Q: This site on the plasmid maintenance system killer protein from Robiginitomaculaceae mixes arginines, lysines and aspartates with nonpolar side chains. How can a 64-residue minibinder suit a surface that is both charged and oily?

The target sequence: MKIESIKSKPLKLLILKDDDRLLPQAHRKKIRRIIRALMSMRTIQDFLDIPKGRPHRLKGARSNTYAITVYANWRITFVYHEDDHSIHILDFEDYH

The starting binder: QSYKEDLANFLRFLRLAAGEIIEELKSGSEESREDGLAIAKFYYKLFLKLLKGVEEEEERERSQ

Computed backbone of the complex, before any changes:
């Protein structure tokens, strides 16, 4: 899938500059793995098939948003556009 | 977006992931080894989907 926009500054530095300094050190490898998987995929069903992190679609007001857990309450999230299989508003967020 | 382009992109990122999958599979930790297998199976399934898509694209091109 193509990443068209990135909200998270830590993820932006990672993806655009290969710079993981703003990411939590203990989880940098896992975050890189998730980002590589996202870039390797064709469709949202491929994302939902990831074996770890409970990948899922959010409910309610954020129903166009998909999430995968990295650690604790921290998640990678994005808005998926079905028409071109693109990822928008890629974020790394703490969810309660 | 063509399946050939998606397959090329997949292979580019699989190359980067392979080292980490190997490390997980070589671990003495049963949990780490199970994680490595699960990730390897995920990439295997995705690879097969992309290969099938390329074959279907080639068949359509040949029919024209």
């Amino acid at each position: 899938m193509k990443i068209e926009s990135i909200k998270s500054k830590p993820l932006k530095l990672l993806i655009l500059k290969d710079d993981d300094r703003l990411l939590p050190q203990a989880h940098r490898k896992k975050i890189r793995r998730i980002i590589r998987a996202l870039m390797s995929m064709r469709t949202i069903q491929d994302f939902l098939d990831i074996p770890k992190g409970r990948p899922h679609r959010l409910k309610g007001a954020r129903s166009n948003t998909y999430a995968i857990t990295v650690y604790a309450n921290w998640r990678i999230t994005f808005v998926y556009h079905e028409d071109d299989h693109s990822i928008h508003i890629l974020d790394f967020e703490d969810y309660h | 977006q063509s399946y050939k382009e998606d397959l090329a992109n997949f292979l580019r990122f699989l190359r980067l992931a392979a080292g980490e999958i190997i490390e997980e599979l070589k671990s003495g930790s049963e949990e780490s080894r199970e994680d490595g297998l699960a990730i390897a199976k995920f990439y295997y399934k995705l690879f097969l989907k992309l290969l099938k898509g390329v074959e279907e694209e080639e068949e359509r091109e040949r029919s024209q």

A: It begins with two helices on the site. Helix 1 runs past the target's Lys29, Arg33, Arg36 and Met39, while helix 2 covers its Met41, Ile50 and Pro51. Every structure and binding outcome here is a computed prediction, not a measurement. Each trial alters the best binder so far, called the parent sequence, and is compared with it.

Q: Does phenylalanine 42 to tryptophan leave affinity intact?

A: Predicted affinity actually rises greatly. On helix 2, Phe42 lies against the target's Met41, Asp49, Ile50 and Pro51. Trp42 keeps those contacts, reaches Ala37 and Asp46, and hydrogen-bonds to the Asp46 backbone. The larger ring and its NH donor probably explain the gain, which comes although binder Glu23 loses its salt bridge to target Lys29. Trp42 joins the parent sequence.

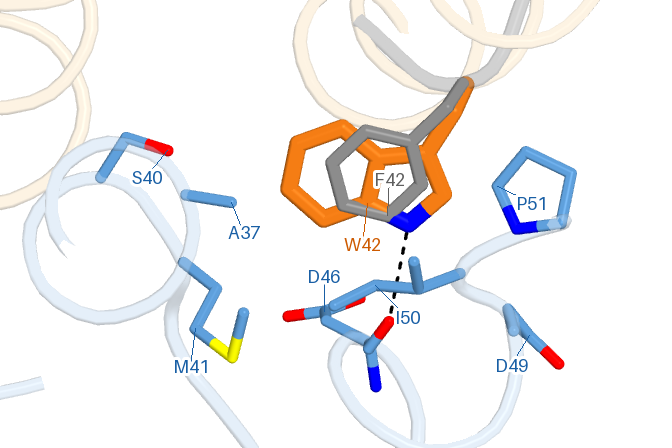
Phenylalanine 42 (old, gray) to tryptophan (new, orange), with target residues in blue, including Met41, Asp46 and Pro51. Each close-up shows one of several predicted models, with close polar atoms joined by dashes; only those that persist from model to model count as bonds in the text.

Q: What is the expected outcome of glutamate 24 to tyrosine?

A: Probably unchanged binding. On helix 1, Glu24 rests against target Arg33 and forms a salt bridge with it. Tyrosine offers a hydrogen bond instead, apparently a fair exchange. Glu24 stays.

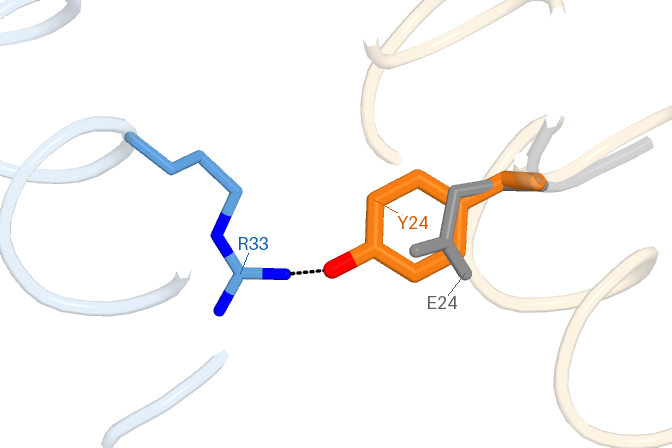
Glutamate 24 to tyrosine, beside target Arg33.

Q: Is phenylalanine 10 to isoleucine, with tryptophan 42 to valine, a gain or a loss?

A: A large predicted loss, with no reliable placement of the binder. Phe10 on helix 1 only grazes target Ser40, so removing the broad Trp42 contact is the likelier cause, though the trial does not separate the two. Neither is kept.

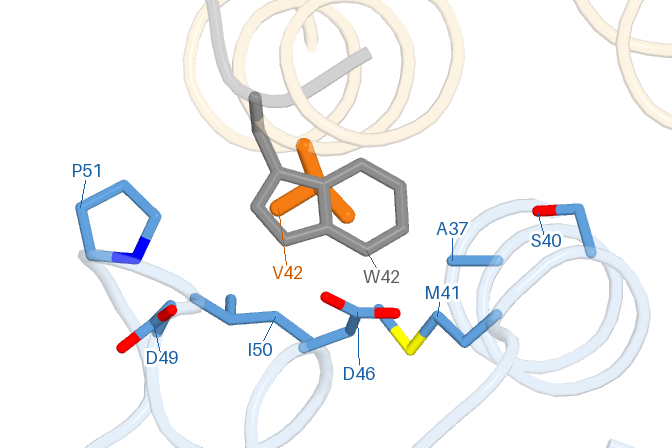
Tryptophan 42 to valine, among target Ala37, Met41, Ile50 and Pro51.

Q: Does affinity survive lysine 49 to serine?

A: Yes, predicted affinity is about the same. Lys49 on helix 2 pairs with target Asp46, whereas serine makes no lasting contact, so that salt bridge seems dispensable. The parent sequence keeps lysine.

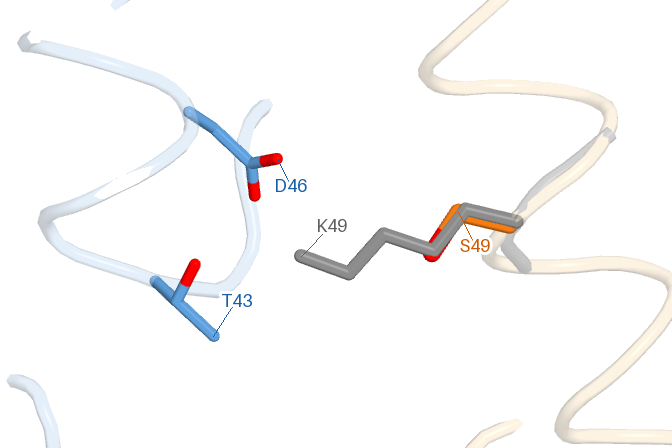
Lysine 49 to serine, near target Thr43 and Asp46.

Q: What should be expected of phenylalanine 13 to valine?

A: Probably improved binding. Both side chains sit on helix 1 against the target's Arg36, Met39 and Ser40, and binder Leu46 now also meets Ser40. The smaller residue may let the helices settle better, though its own contacts do not explain the gain. Val13 is carried forward.

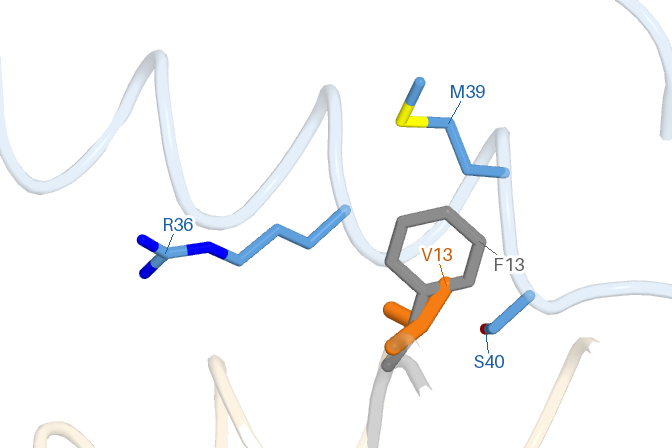
Phenylalanine 13 to valine, against target Arg36, Met39 and Ser40.

Q: Does binding gain or lose from tyrosine 3 to phenylalanine plus alanine 17 to glycine?

A: It is predicted to lose. On helix 1, residue 3 still leans on target Arg42 and residue 17 still skims Arg36, but binder Glu24 loses its bridge to target Lys29 and its packing against Arg33. Glycine may loosen the helix, although either substitution could be responsible. Both are dropped.

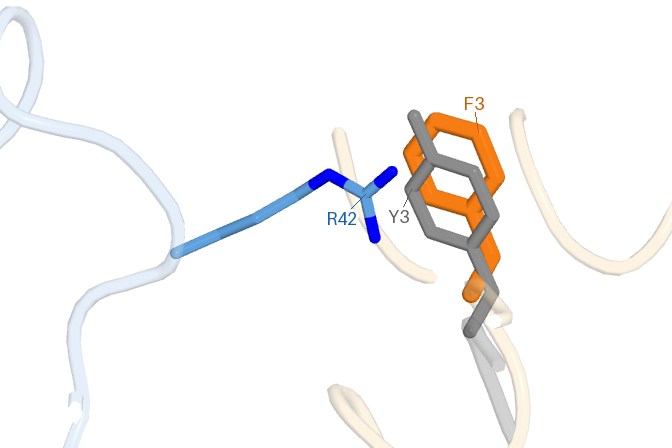
Tyrosine 3 to phenylalanine, beside target Arg42.

Q: Is affinity intact after leucine 16 to valine with glutamate 20 to arginine?

A: Yes, modelled affinity holds. On helix 1, Val16 packs against target Arg36, which Leu16 only brushes, while Arg20 replaces a salt bridge to Arg36 with packing between like charges. Binder Asp35 and Lys45 gain bridges to target Arg33 and Asp49 respectively, as binder Glu24 loses its Lys29 bridge and Arg33 packing. These shifts may cancel. The parent sequence stands.

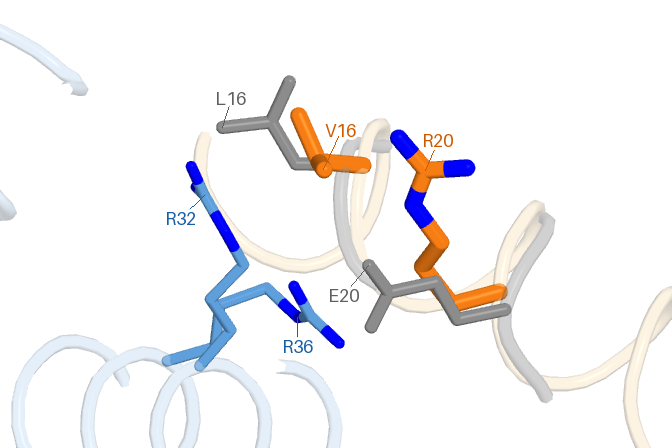
Glutamate 20 to arginine and leucine 16 to valine, near target Arg32 and Arg36.

Q: What is the likely outcome of glutamate 20 to isoleucine?

A: Greatly diminished predicted binding, and no dependable bound structure. Isoleucine cannot replace the bridge to target Arg36. Since the arginine variant also lacks that bridge and holds up, the trouble may be a branched, nonpolar group in charged surroundings. Glu20 stays.

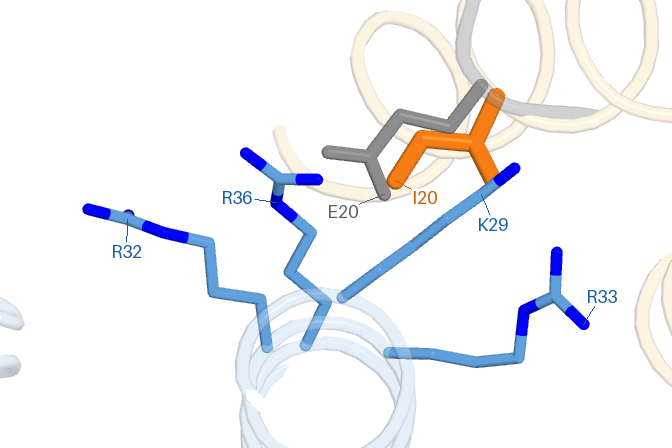
Glutamate 20 to isoleucine, overlaid on the parent's pose near target Lys29, Arg33 and Arg36.

Q: Is alanine 38 to leucine a gain or a loss?

A: Seemingly neither; the prediction is a wash. Either residue on helix 2 touches target Pro51, so the extra bulk finds no new partner, and binder Glu24 loses its bridge to target Lys29. Ala38 remains.

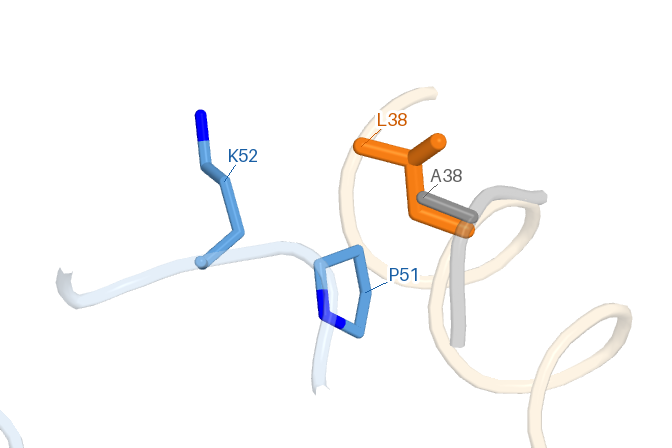
Alanine 38 to leucine, beside target Pro51 and Lys52.

Q: Does leucine 46 to phenylalanine preserve affinity?

A: No, predicted affinity drops sharply, and the binder's placement becomes uncertain. Leu46 on helix 2 fits against target Ser40 and Met41, where a rigid aromatic ring may be too bulky. Leucine is retained.

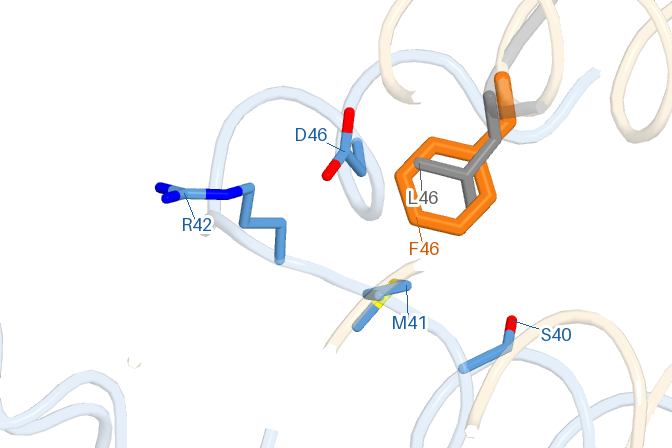
Leucine 46 to phenylalanine, near target Ser40, Met41 and Asp46.

Q: What is expected from isoleucine 39 to tryptophan?

A: Probably unchanged binding. Ile39 on helix 2 contacts target Arg33 and Pro51, and tryptophan adds Ala37 and Ile50. Binder Asp35 gains packing against target Lys52, and binder Lys45 a bridge to target Asp49, but binder Glu24 loses its Lys29 bridge. More contact brings no clear benefit, so Ile39 stays.

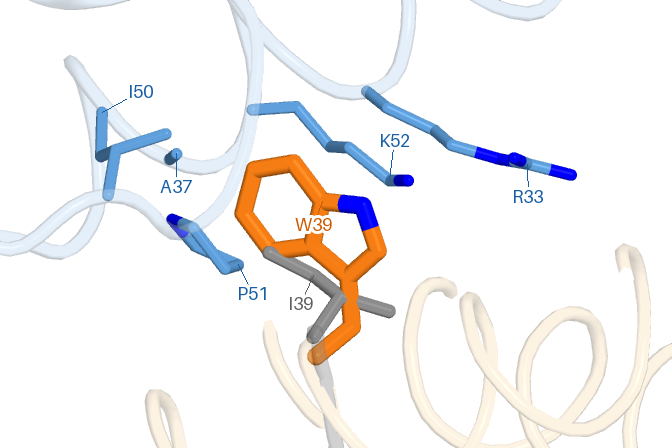
Isoleucine 39 to tryptophan, among target Arg33, Ala37, Ile50 and Pro51.

Q: And isoleucine 39 to aspartate: gain or loss?

A: A predicted loss. Aspartate forms a salt bridge with target Arg33 but gives up the packing against Arg33 and Pro51 that isoleucine and tryptophan share, which seems to matter more. Binder Lys45 gains its Asp49 bridge, while binder Glu24 loses its Lys29 bridge and Arg33 packing. The substitution is discarded.

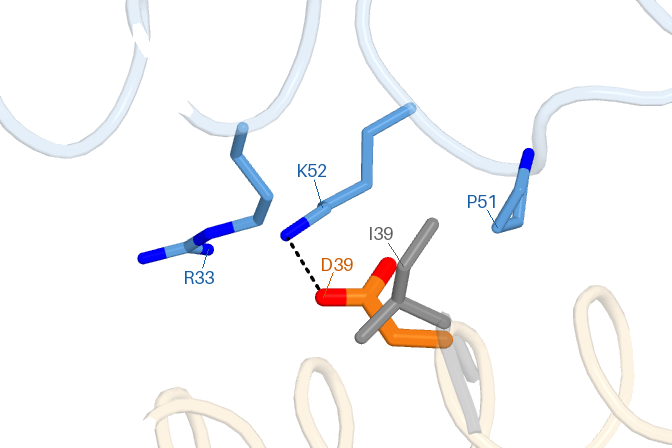
Isoleucine 39 to aspartate, near target Arg33, Pro51 and Lys52.

Q: Does affinity withstand phenylalanine 10 to asparagine with tryptophan 42 to lysine?

A: No, computed affinity falls steeply, and no convincing complex emerges. Lysine probably cannot cover the target's Met41, Ile50 and Pro51 as the ring does, though losing Phe10 might also disturb the binder's fold. Neither is adopted.

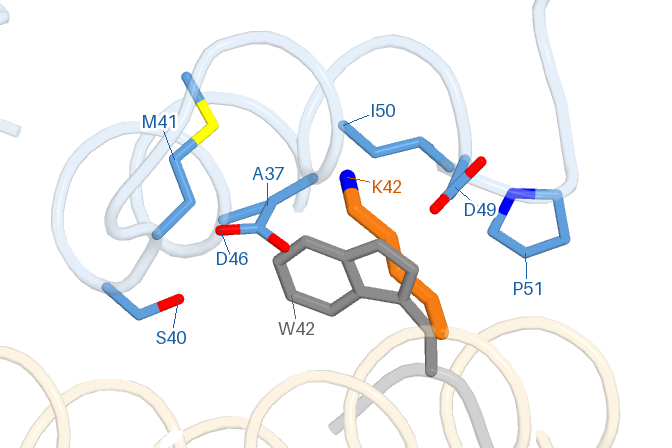
Tryptophan 42 to lysine, overlaid on the parent's pose among target Met41, Asp46, Ile50 and Pro51.

Q: What is the expected outcome of leucine 46 to valine?

A: Probably little change. Valine touches target Asp46 instead of Ser40 and Met41, and binder Phe10 takes up contact with Ser40. Binder Asp6 loses packing against target Arg42, and binder Glu24 its Lys29 bridge. This position apparently tolerates shrinking better than growing. Leu46 stays.

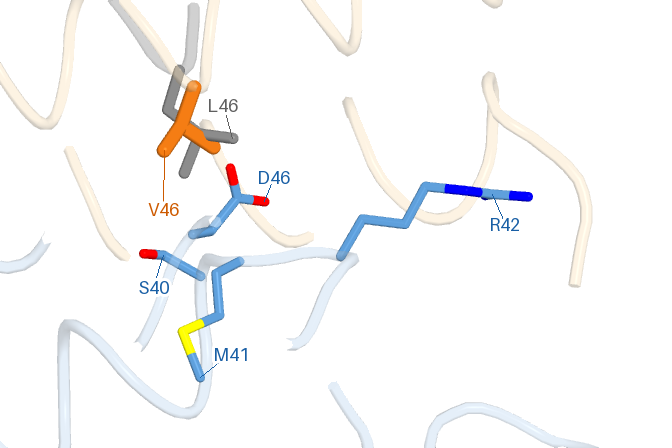
Leucine 46 to valine, near target Ser40, Met41 and Asp46.

Q: Is glutamate 24 to lysine a gain or a loss?

A: A large loss in predicted binding. In the parent sequence, Glu24 bridges to the target's Lys29 and Arg33. Lysine forfeits both bridges and puts a positive charge near Arg33, although binder Glu20 gains packing there. Since neutral tyrosine is tolerated in an earlier trial, repulsion is the likely cause. Glu24 is kept.

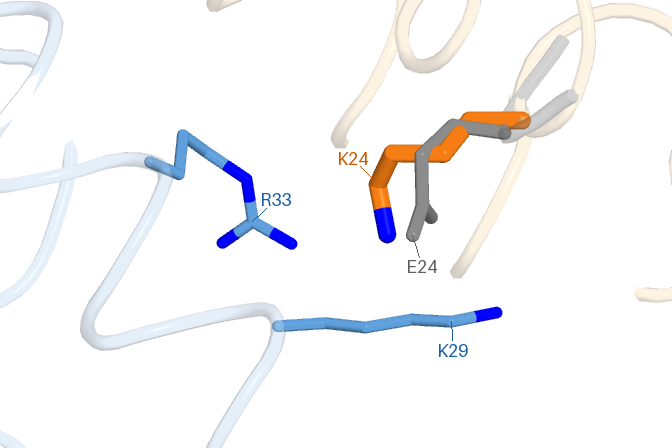
Glutamate 24 to lysine, beside target Lys29 and Arg33.

Q: Does alanine 17 to glutamate, with lysine 49 to arginine, leave affinity intact?

A: Predicted affinity actually increases. Where Ala17 hardly reaches target Arg36, Glu17 lies against it and bridges to both Arg33 and Arg36. Arg49 keeps the bridge to target Asp46 but loses lysine's hydrogen bond to Thr43, and binder Glu24 stops packing against Arg33. The new bridges are a plausible explanation, but neither substitution is tested alone. Both are carried forward.

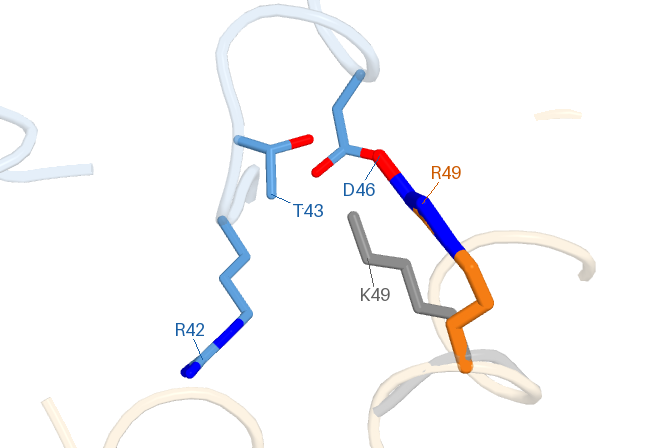
Lysine 49 to arginine, near target Arg42, Thr43 and Asp46.

Q: Which design is best overall?

A: The one with Val13, Glu17, Trp42 and Arg49, predicted to bind far better than the start, with a confidently modelled interface.

Its sequence: QSYKEDLANFLRVLRLEAGEIIEELKSGSEESREDGLAIAKWYYKLFLRLLKGVEEEEERERSQ

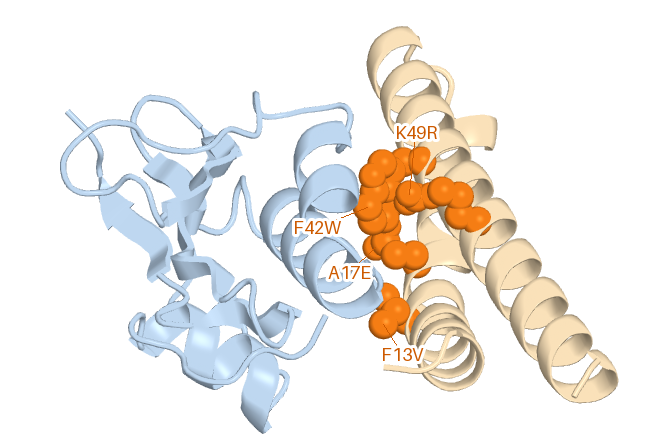
The final complex, with the target pale blue, the binder pale orange and side chains that differ from the start as orange spheres.

Q: What does this target want from a binder?

A: On helix 2, the predictions favor tryptophan at 42, spanning the target's Ala37, Met41, Ile50 and Pro51 and hydrogen-bonding to its Asp46 backbone. Beside it they favor nonpolar packing at binder position 39 and a modest aliphatic residue at 46, while 38 and 49 are more forgiving.

On helix 1, they favor valine over phenylalanine at 13, and the best design sets glutamates at 17, 20 and 24 against the target's Lys29, Arg33 and Arg36. They argue against isoleucine at 20, lysine at 24, aspartate at 39 and phenylalanine at 46. On the weaker evidence of paired substitutions, they also disfavor glycine at 17 and replacing Trp42 with a small or charged residue.